# A Helical Minibinder for a Bacterial Acetyltransferase Domain

An aspartate projects from a helix of the target, a bacterial N-acetyltransferase domain-containing protein, placing a negative charge beside a patch of aliphatic and aromatic side chains. An 82-residue minibinder lays two helices across this site. The structures and binding effects described here may be plausible, but all are computed and none is measured.

Target sequence: MANQLHLREAKLTDVDLIFEWSNDQLVREQSFNADIIVYEPHCDWFTHKLNDKNSLLYILESDNRPASFLRIDVKTDNATIGVLIAQQFRGKGLASVSISKGVADYFKFNSLPILASIKKQNIASIKSFEKAGFSYLRDAEINQIDSVVYQIIKE

Starting binder: NREARKRLAEEILELIRKLFRIRYALKQRLKKVQKRKAKKNKDGDDDGGGEDSEEIEELEEEIEELDEEIEDAFEELKRLDQ

Backbone model:
């Protein structure tokens, strides 16, 4: 039951596992863009993101096995956050752990609030962010989809 | 100068893209060979797996070499942006 959970920075050779996780049907359905991800644009995007000093990309490992991808994008007035969990690791509370560890790391060097934009239907994601200390901020409409925005502020 | 560094960075990005394409193809081939070997083992035809085992080792080595090349190219890209 007590797995060793370690958050590390993503690296370029994580490209394929993130590609496969991102193309999982459940992940696509909960995304604001449900289109199947194409490999070459994904690689270009990932290389750019890894080289972008305003992008914080993390992998959560459970007993040395990659389980979750977390992204924090720093902007002018806030940062935004997204998380996904590999299929075989779902239902184990790992999303909230990934979020909490990444948020703690972000606040070491940043002070702007972090916003999570979540489809209203994605109850699991809402609960994971609440458990990680995010609070409801407002309703929103994103790509004509009913959504909520949750926020965490540096203490 | 800044323009020369931008052009070189674009060339390195294109190299990384090409290396990813090759790496992905090799990983798909590796999966096929691994499935073929597993099928032969299930049927008790263990001796027929020697050629597959050599191909798996060769593919794994090629992928490792590509990973090194990709990391080297990425390190060069990072230096240009600093």

That aspartate is the target's Asp16. It shares its helix with Leu12, Thr13, Val15, Phe19 and Glu20, while a helix running from Tyr39 to Asn51 supplies the other side of the site. Every edit is made in the binder, and each mutant is compared with the parent sequence, the best design up to that point.

## The polar rim and the Leu12 patch

The first mutant combines K27T and D81T. The binder's Lys27 forms a salt bridge with the target's Asp16, and its Asp81 hydrogen-bonds to the target's Asn51. The predicted effect is positive, and both edits are kept. Each threonine hydrogen-bonds to its predecessor's partner, and the binder's Gln28 gains a bond to the target's Glu20. Short polar groups appear sufficient here, although neither edit can be credited alone.

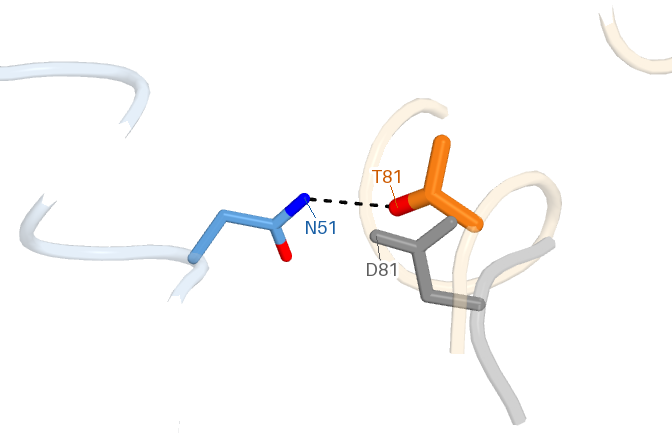
D81T beside the target's Asn51, with the old side chain gray, the new one orange and target residues blue. Dashes in these pictures mark polar contacts in a single prediction; the text counts only contacts that most of the models share.

R17E and F74L replace an arginine paired with the target's Asp44 and a phenylalanine lying against its Leu12, Thr47, Leu50 and Asn51. This mutant ranks far worse. Glu17 puts a negative charge near the target's Glu40, while Leu74 only grazes the ring's former site. Repulsion and underfilling could both contribute.

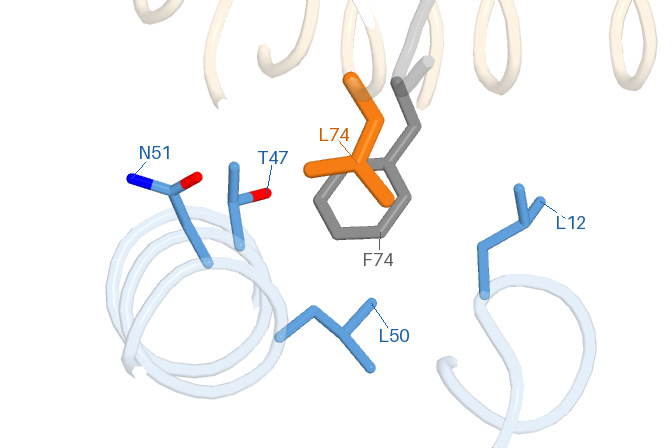
F74L with the target's Leu12, Thr47, Leu50 and Asn51.

Y24I removes a ring that rests on the target's Asp16, Phe19 and Tyr39, and the accompanying L77N changes a leucine at the fringe of its Thr47 and Asn51. The calculation strongly disfavors the pair. No reliable bound arrangement emerges, so there are no new contacts to inspect; loss of the ring is one possible cause.

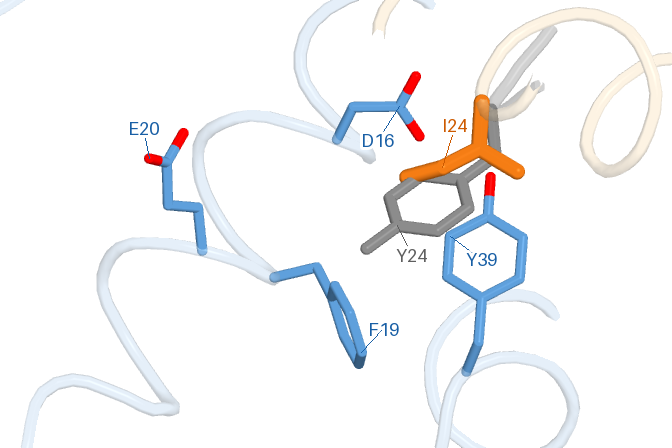
Y24I with the target's Asp16, Phe19, Glu20 and Tyr39.

The next mutant carries R23K and F74W. The binder's Arg23 bonds to the backbone of the target's Thr13 and pairs with its Asp16, while Phe74 covers the Leu12 patch. The mutant comes out far behind in the prediction, and its placement is uncertain. Lysine keeps the charge but lacks arginine's branched array of hydrogen-bond donors, and tryptophan may be too bulky.

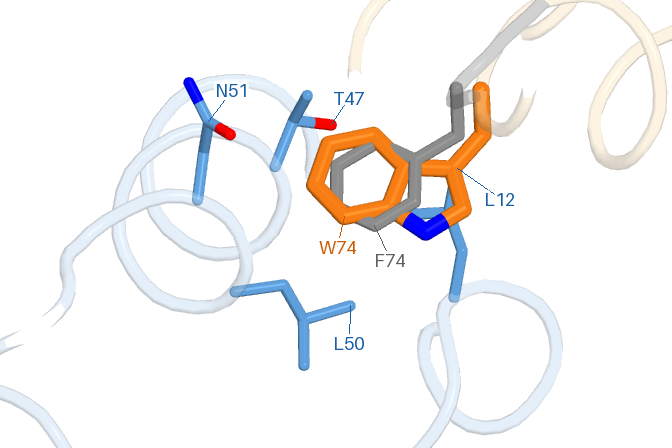
F74W with the target's Leu12, Thr47, Leu50 and Asn51.

## Around Asp16 and Thr13

Y24H alters the tyrosine spanning the target's Asp16, Phe19 and Tyr39, together with D67N, at an aspartate resting on the target's Thr13. The mutant ranks better and becomes the parent sequence. His24 stays against Tyr39 and hydrogen-bonds to Asp16, which loses its bond to the binder's Thr27; Asn67 remains on Thr13. A small ring that also donates a hydrogen bond plausibly suits this partly aromatic, partly acidic spot.

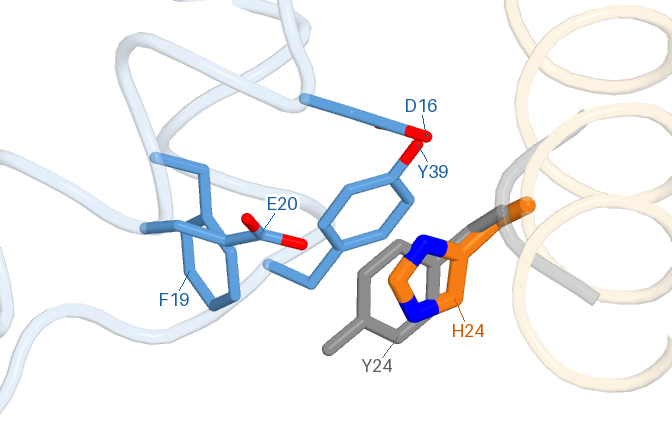
Y24H with the target's Asp16, Phe19, Glu20 and Tyr39.

R23L and T27E change the arginine that holds the target's Thr13 and Asp16, and a threonine now only brushing Asp16. Together they are expected to reduce affinity sharply. Leu23 makes little contact, and Glu27 presses its carboxylate close to Asp16. Exchanging a positive neighbor of this aspartate for a negative one probably explains the loss.

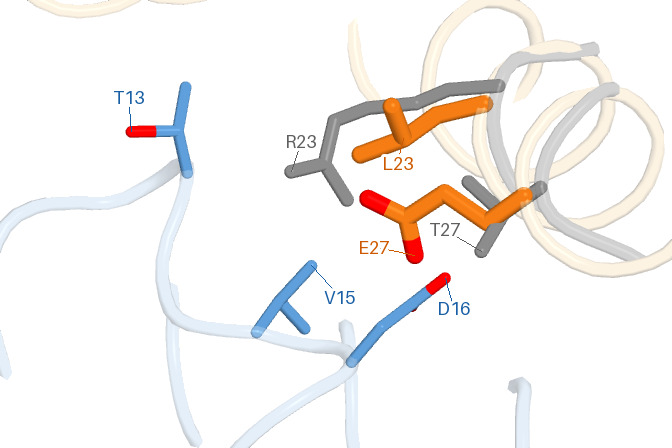
R23L and T27E with the target's Thr13, Val15 and Asp16.

E71L affects a glutamate lying against the target's Thr13, and Q82A removes a terminal glutamine side chain bonded to the target's Asn51. The predicted effect is neutral, so the parent sequence stays. Leu71 keeps the Thr13 contact, whereas Ala82 makes no lasting contact. The terminal hydrogen bonds may be worth little, unless the two edits offset each other.

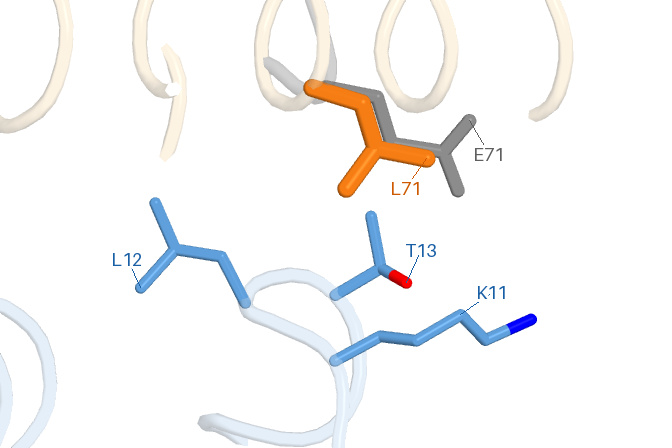
E71L with the target's Lys11, Leu12 and Thr13.

I22E changes an isoleucine that has no persistent contact with the target. The mutant ranks level with the parent sequence and is not retained. Glu22 also stays clear, which presumably makes its charge harmless, although the neighboring Arg23 settles against the target's Thr13.

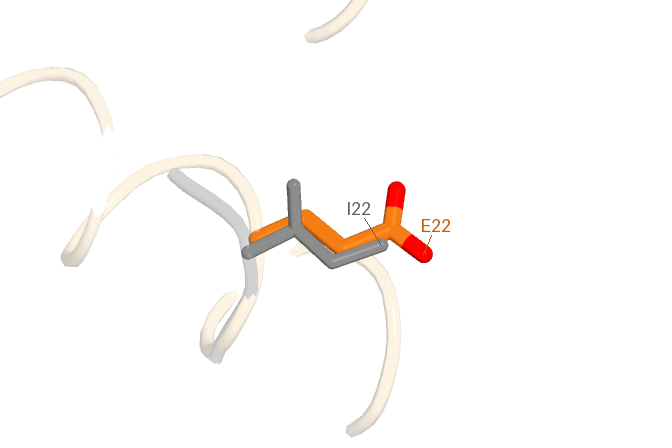
I22E, with no target residue near enough to be drawn.

## Asn51 and the center of the site

L77E and K78R both fall at residues that just reach the target's Asn51, with Leu77 also skirting its Thr47. The predicted effect is strongly negative. Glu77 gains a hydrogen bond to Asn51 and Arg78 stays marginal, but the binder's Thr81 loses its bond to that residue, Gln82 loses its bond to the backbone there, and Ile16 leaves the target's Leu12. The new bond seems to come at the expense of established contacts.

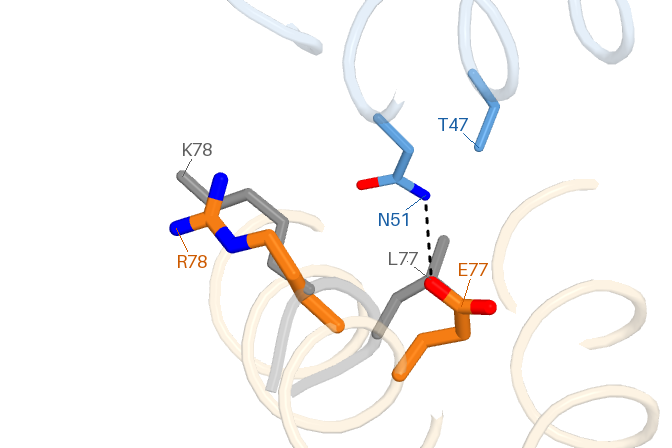
L77E and K78R with the target's Thr47 and Asn51.

F20L shrinks the binder's central phenylalanine, which sits against the target's Leu12, Val15 and Cys43. This single edit is expected to enhance affinity and is carried forward. Leu20 retains Leu12, Cys43 and a backbone hydrogen bond to the target's Tyr39, while the binder's Arg23 and His24 now rest against Thr13 and Asp16, respectively. The smaller hydrophobic side chain may let the helix seat more snugly.

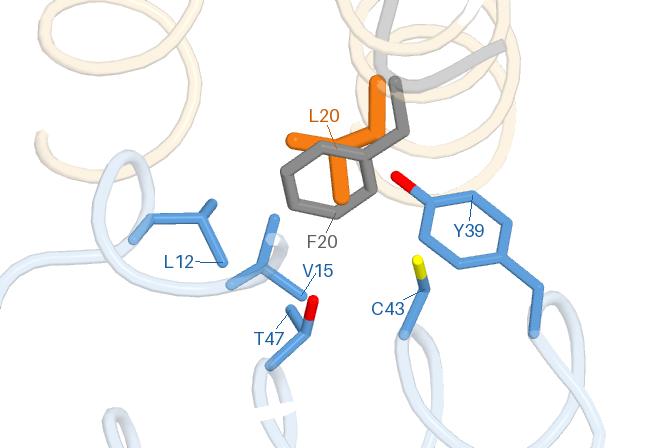
F20L with the target's Leu12, Val15, Tyr39, Cys43 and Thr47.

E71D shortens a glutamate in glancing contact with the target's Lys11 and Thr13. The calculation shows no real preference, and Glu71 stays. Asp71 does form a salt bridge with Lys11, but an ion pair at the rim may barely repay the cost of displacing water.

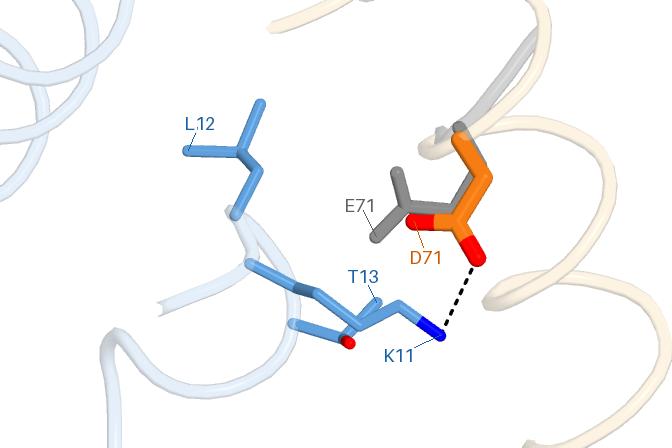
E71D with the target's Lys11, Leu12 and Thr13.

K31L and T81R replace a lysine paired with the target's Glu20 and the threonine bonded to its Asn51. The mutant comes out behind in the prediction. Leu31 loses touch with the target, Arg81 only skims Asn51, and the binder's Gln82 loses its bonds there too. Polar anchors vanish at both ends of the site, and either loss could be responsible.

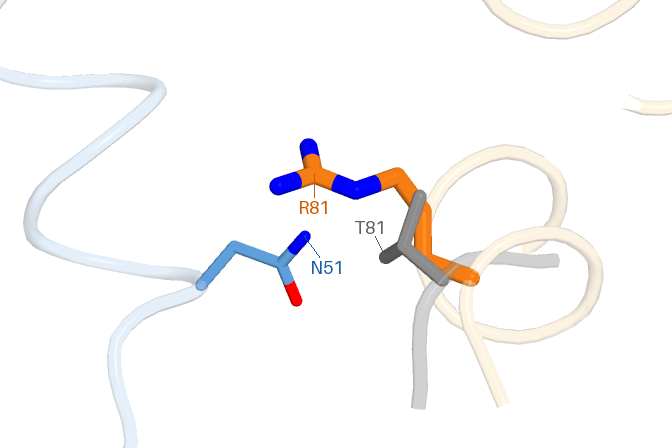
T81R beside the target's Asn51.

## The acidic helix and its neighbors

A25P changes an alanine that makes no regular target contact, and T27I a threonine at the edge of the target's Asp16. The calculation favors this mutant, which becomes the parent sequence. Ile27 lies against Asp16, and the binder's Leu20 shifts from the target's Leu12 to Val15. Pro25 remains out of contact. Proline usually strains a helix and might adjust its course here, but the gain cannot be assigned to either edit.

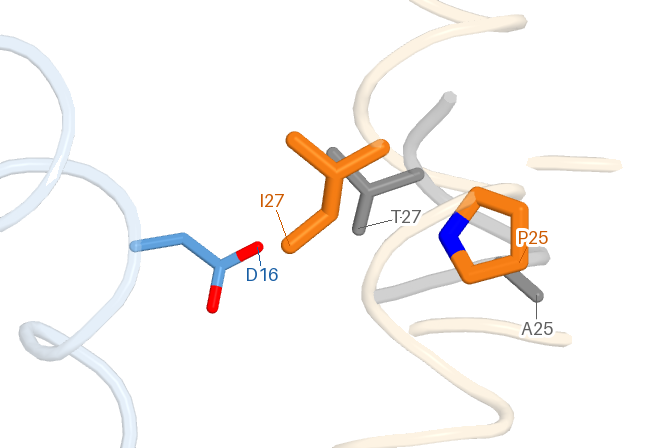
T27I and A25P with the target's Asp16.

R17H and H24I remove the arginine paired with the target's Asp44 and the histidine that bonds to its Asp16 while touching Phe19 and Tyr39. A large drop in affinity is predicted. His17 hydrogen-bonds to the target's Glu40 and Asp44, but being mostly uncharged, it is probably a poor substitute for arginine. Ile24 keeps only Tyr39, which may add to the loss.

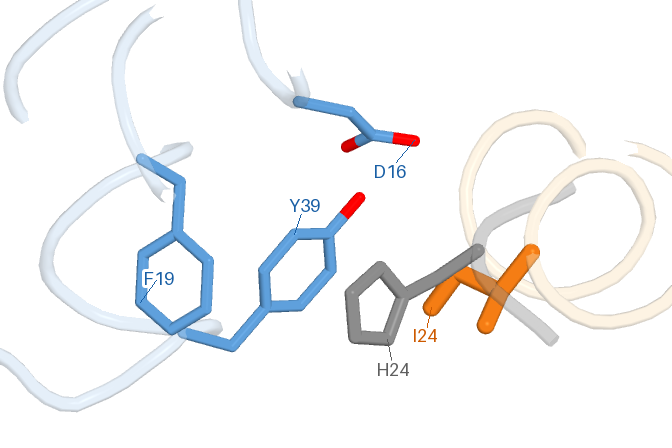
H24I with the target's Asp16, Phe19 and Tyr39.

N67D and E71D alter two residues on the target's Thr13, to which Glu71 now also hydrogen-bonds. The ranking is essentially unchanged, and neither edit is kept. Asp67 holds the contact, while Asp71 largely withdraws. This tolerance of aspartate at position 67 suggests that the earlier gain from Y24H with D67N owed more to the histidine.

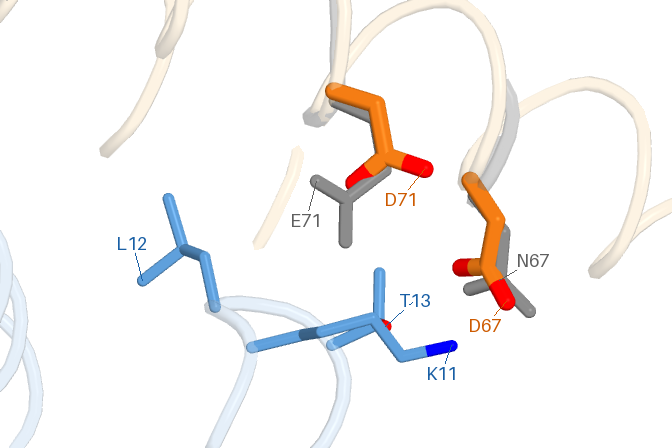
E71D and N67D with the target's Lys11, Leu12 and Thr13.

N67Q lengthens the asparagine on the target's Thr13, and T81N replaces the threonine bonded to its Asn51. This combination ranks worse. Gln67 still meets Thr13, but the binder's Glu71 loses its bond there, and Asn81 scarcely reaches Asn51. As with arginine at position 81, the missing bond to Asn51 is a plausible cause.

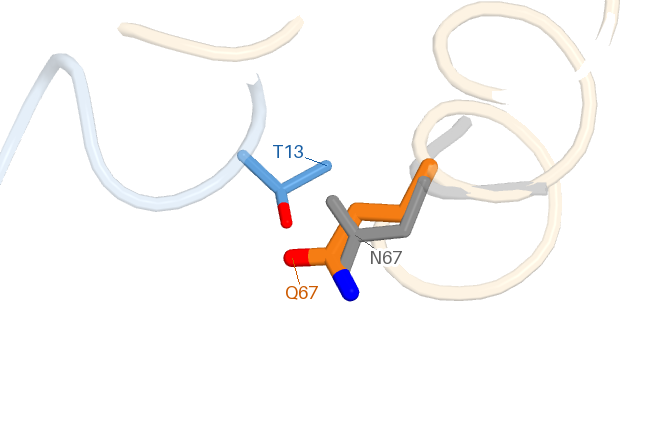
N67Q beside the target's Thr13.

## The hydrophobic center and its border

L20E and I27L change the leucine against the target's Val15 and Cys43 and the isoleucine against its Asp16. The mutant is heavily disfavored by the calculation, which finds no dependable way to dock it. Burying a carboxylate among nonpolar groups is the likelier problem, though the conservative edit at position 27 is not tested alone.

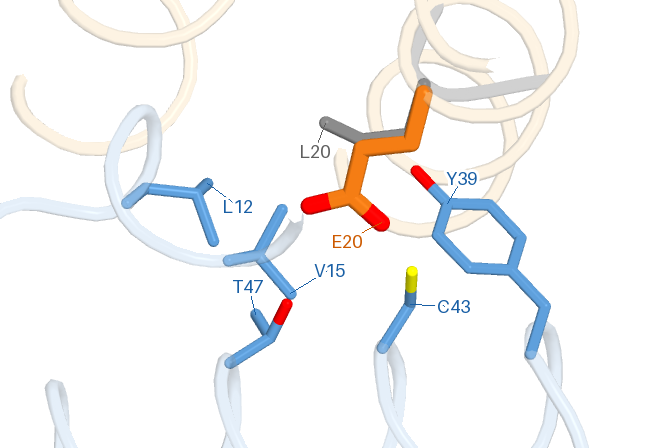
L20E, laid onto the earlier design's pose, with the target's Leu12, Val15, Tyr39, Cys43 and Thr47.

L13S alters a leucine that grazes the target's Thr47, and H24L the histidine contacting its Asp16, Phe19 and Tyr39. The predicted effect is negative. Ser13 makes no sustained contact, and Leu24 holds only Tyr39, while the binder's Ile70 and Glu71 loosen their grip on the target's Thr13. Like isoleucine, leucine at position 24 offers neither a ring nor a side-chain donor, which may explain the result.

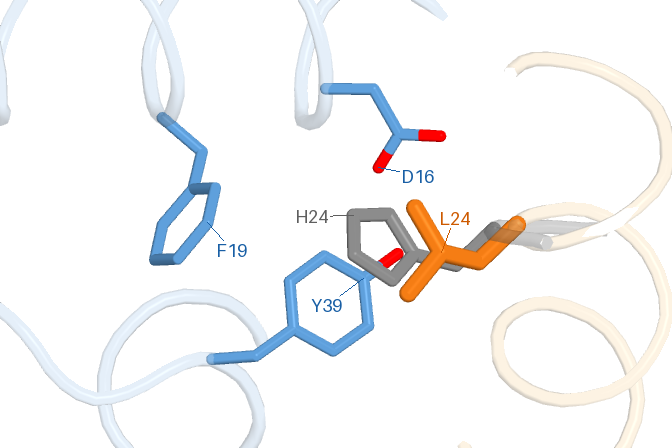
H24L with the target's Asp16, Phe19 and Tyr39.

E71L, on its own, replaces the glutamate that touches and hydrogen-bonds to the target's Thr13. The mutant comes out about even in the prediction, leaving the parent sequence in place. Leu71 keeps the contact without the bond, suggesting that this bond contributes little.

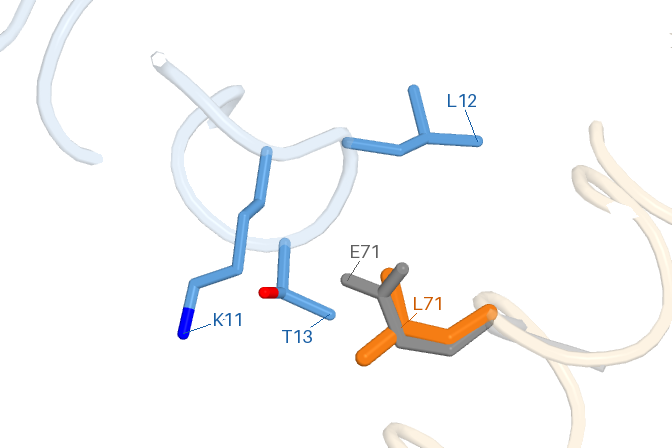
E71L with the target's Lys11, Leu12 and Thr13.

## The assembled interface

The best design carries F20L, Y24H, A25P, K27I (by way of threonine), D67N and D81T. It ranks far better than the starting binder, and its interface is predicted with confidence.

Final binder: NREARKRLAEEILELIRKLLRIRHPLIQRLKKVQKRKAKKNKDGDDDGGGEDSEEIEELEEEIEELNEEIEDAFEELKRLTQ

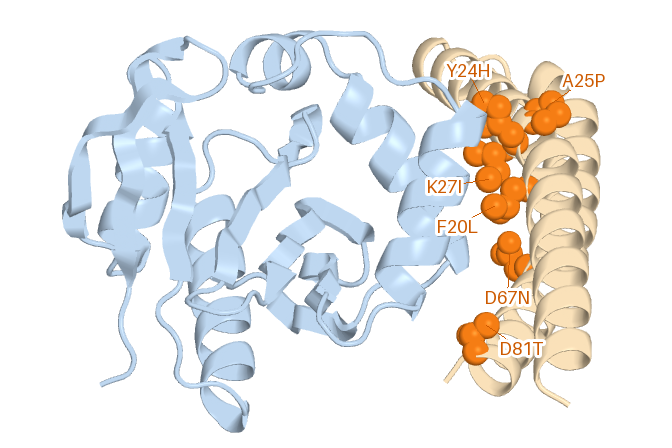
The final complex, with the target pale blue, the binder pale orange and side chains that differ from the start as orange spheres.

The predictions favor a binder with fitted hydrophobic side chains at its center: leucine at position 20 against the target's Val15 and Cys43, and phenylalanine at 74 against its Leu12, Thr47, Leu50 and Asn51. Around the target's Asp16, they favor arginine at 23, histidine at 24 and isoleucine at 27, the last tested only alongside Pro25. The binder's Arg17, Arg21 and Lys31 meet the target's Asp44, Glu40 and Glu20, respectively, and a threonine at 81 bonds to its Asn51. Position 71 is permissive, position 22 accepts glutamate, and position 67 appears to take aspartate or asparagine.

The disfavored changes all come from paired edits, so each warning is provisional. The calculations argue against acidic residues at binder positions 17, 20, 27 and 77, aliphatic residues at 24, a smaller or larger side chain at 74, replacement of Arg17 or Arg23, and side chains at 81 that give up the bond to the target's Asn51.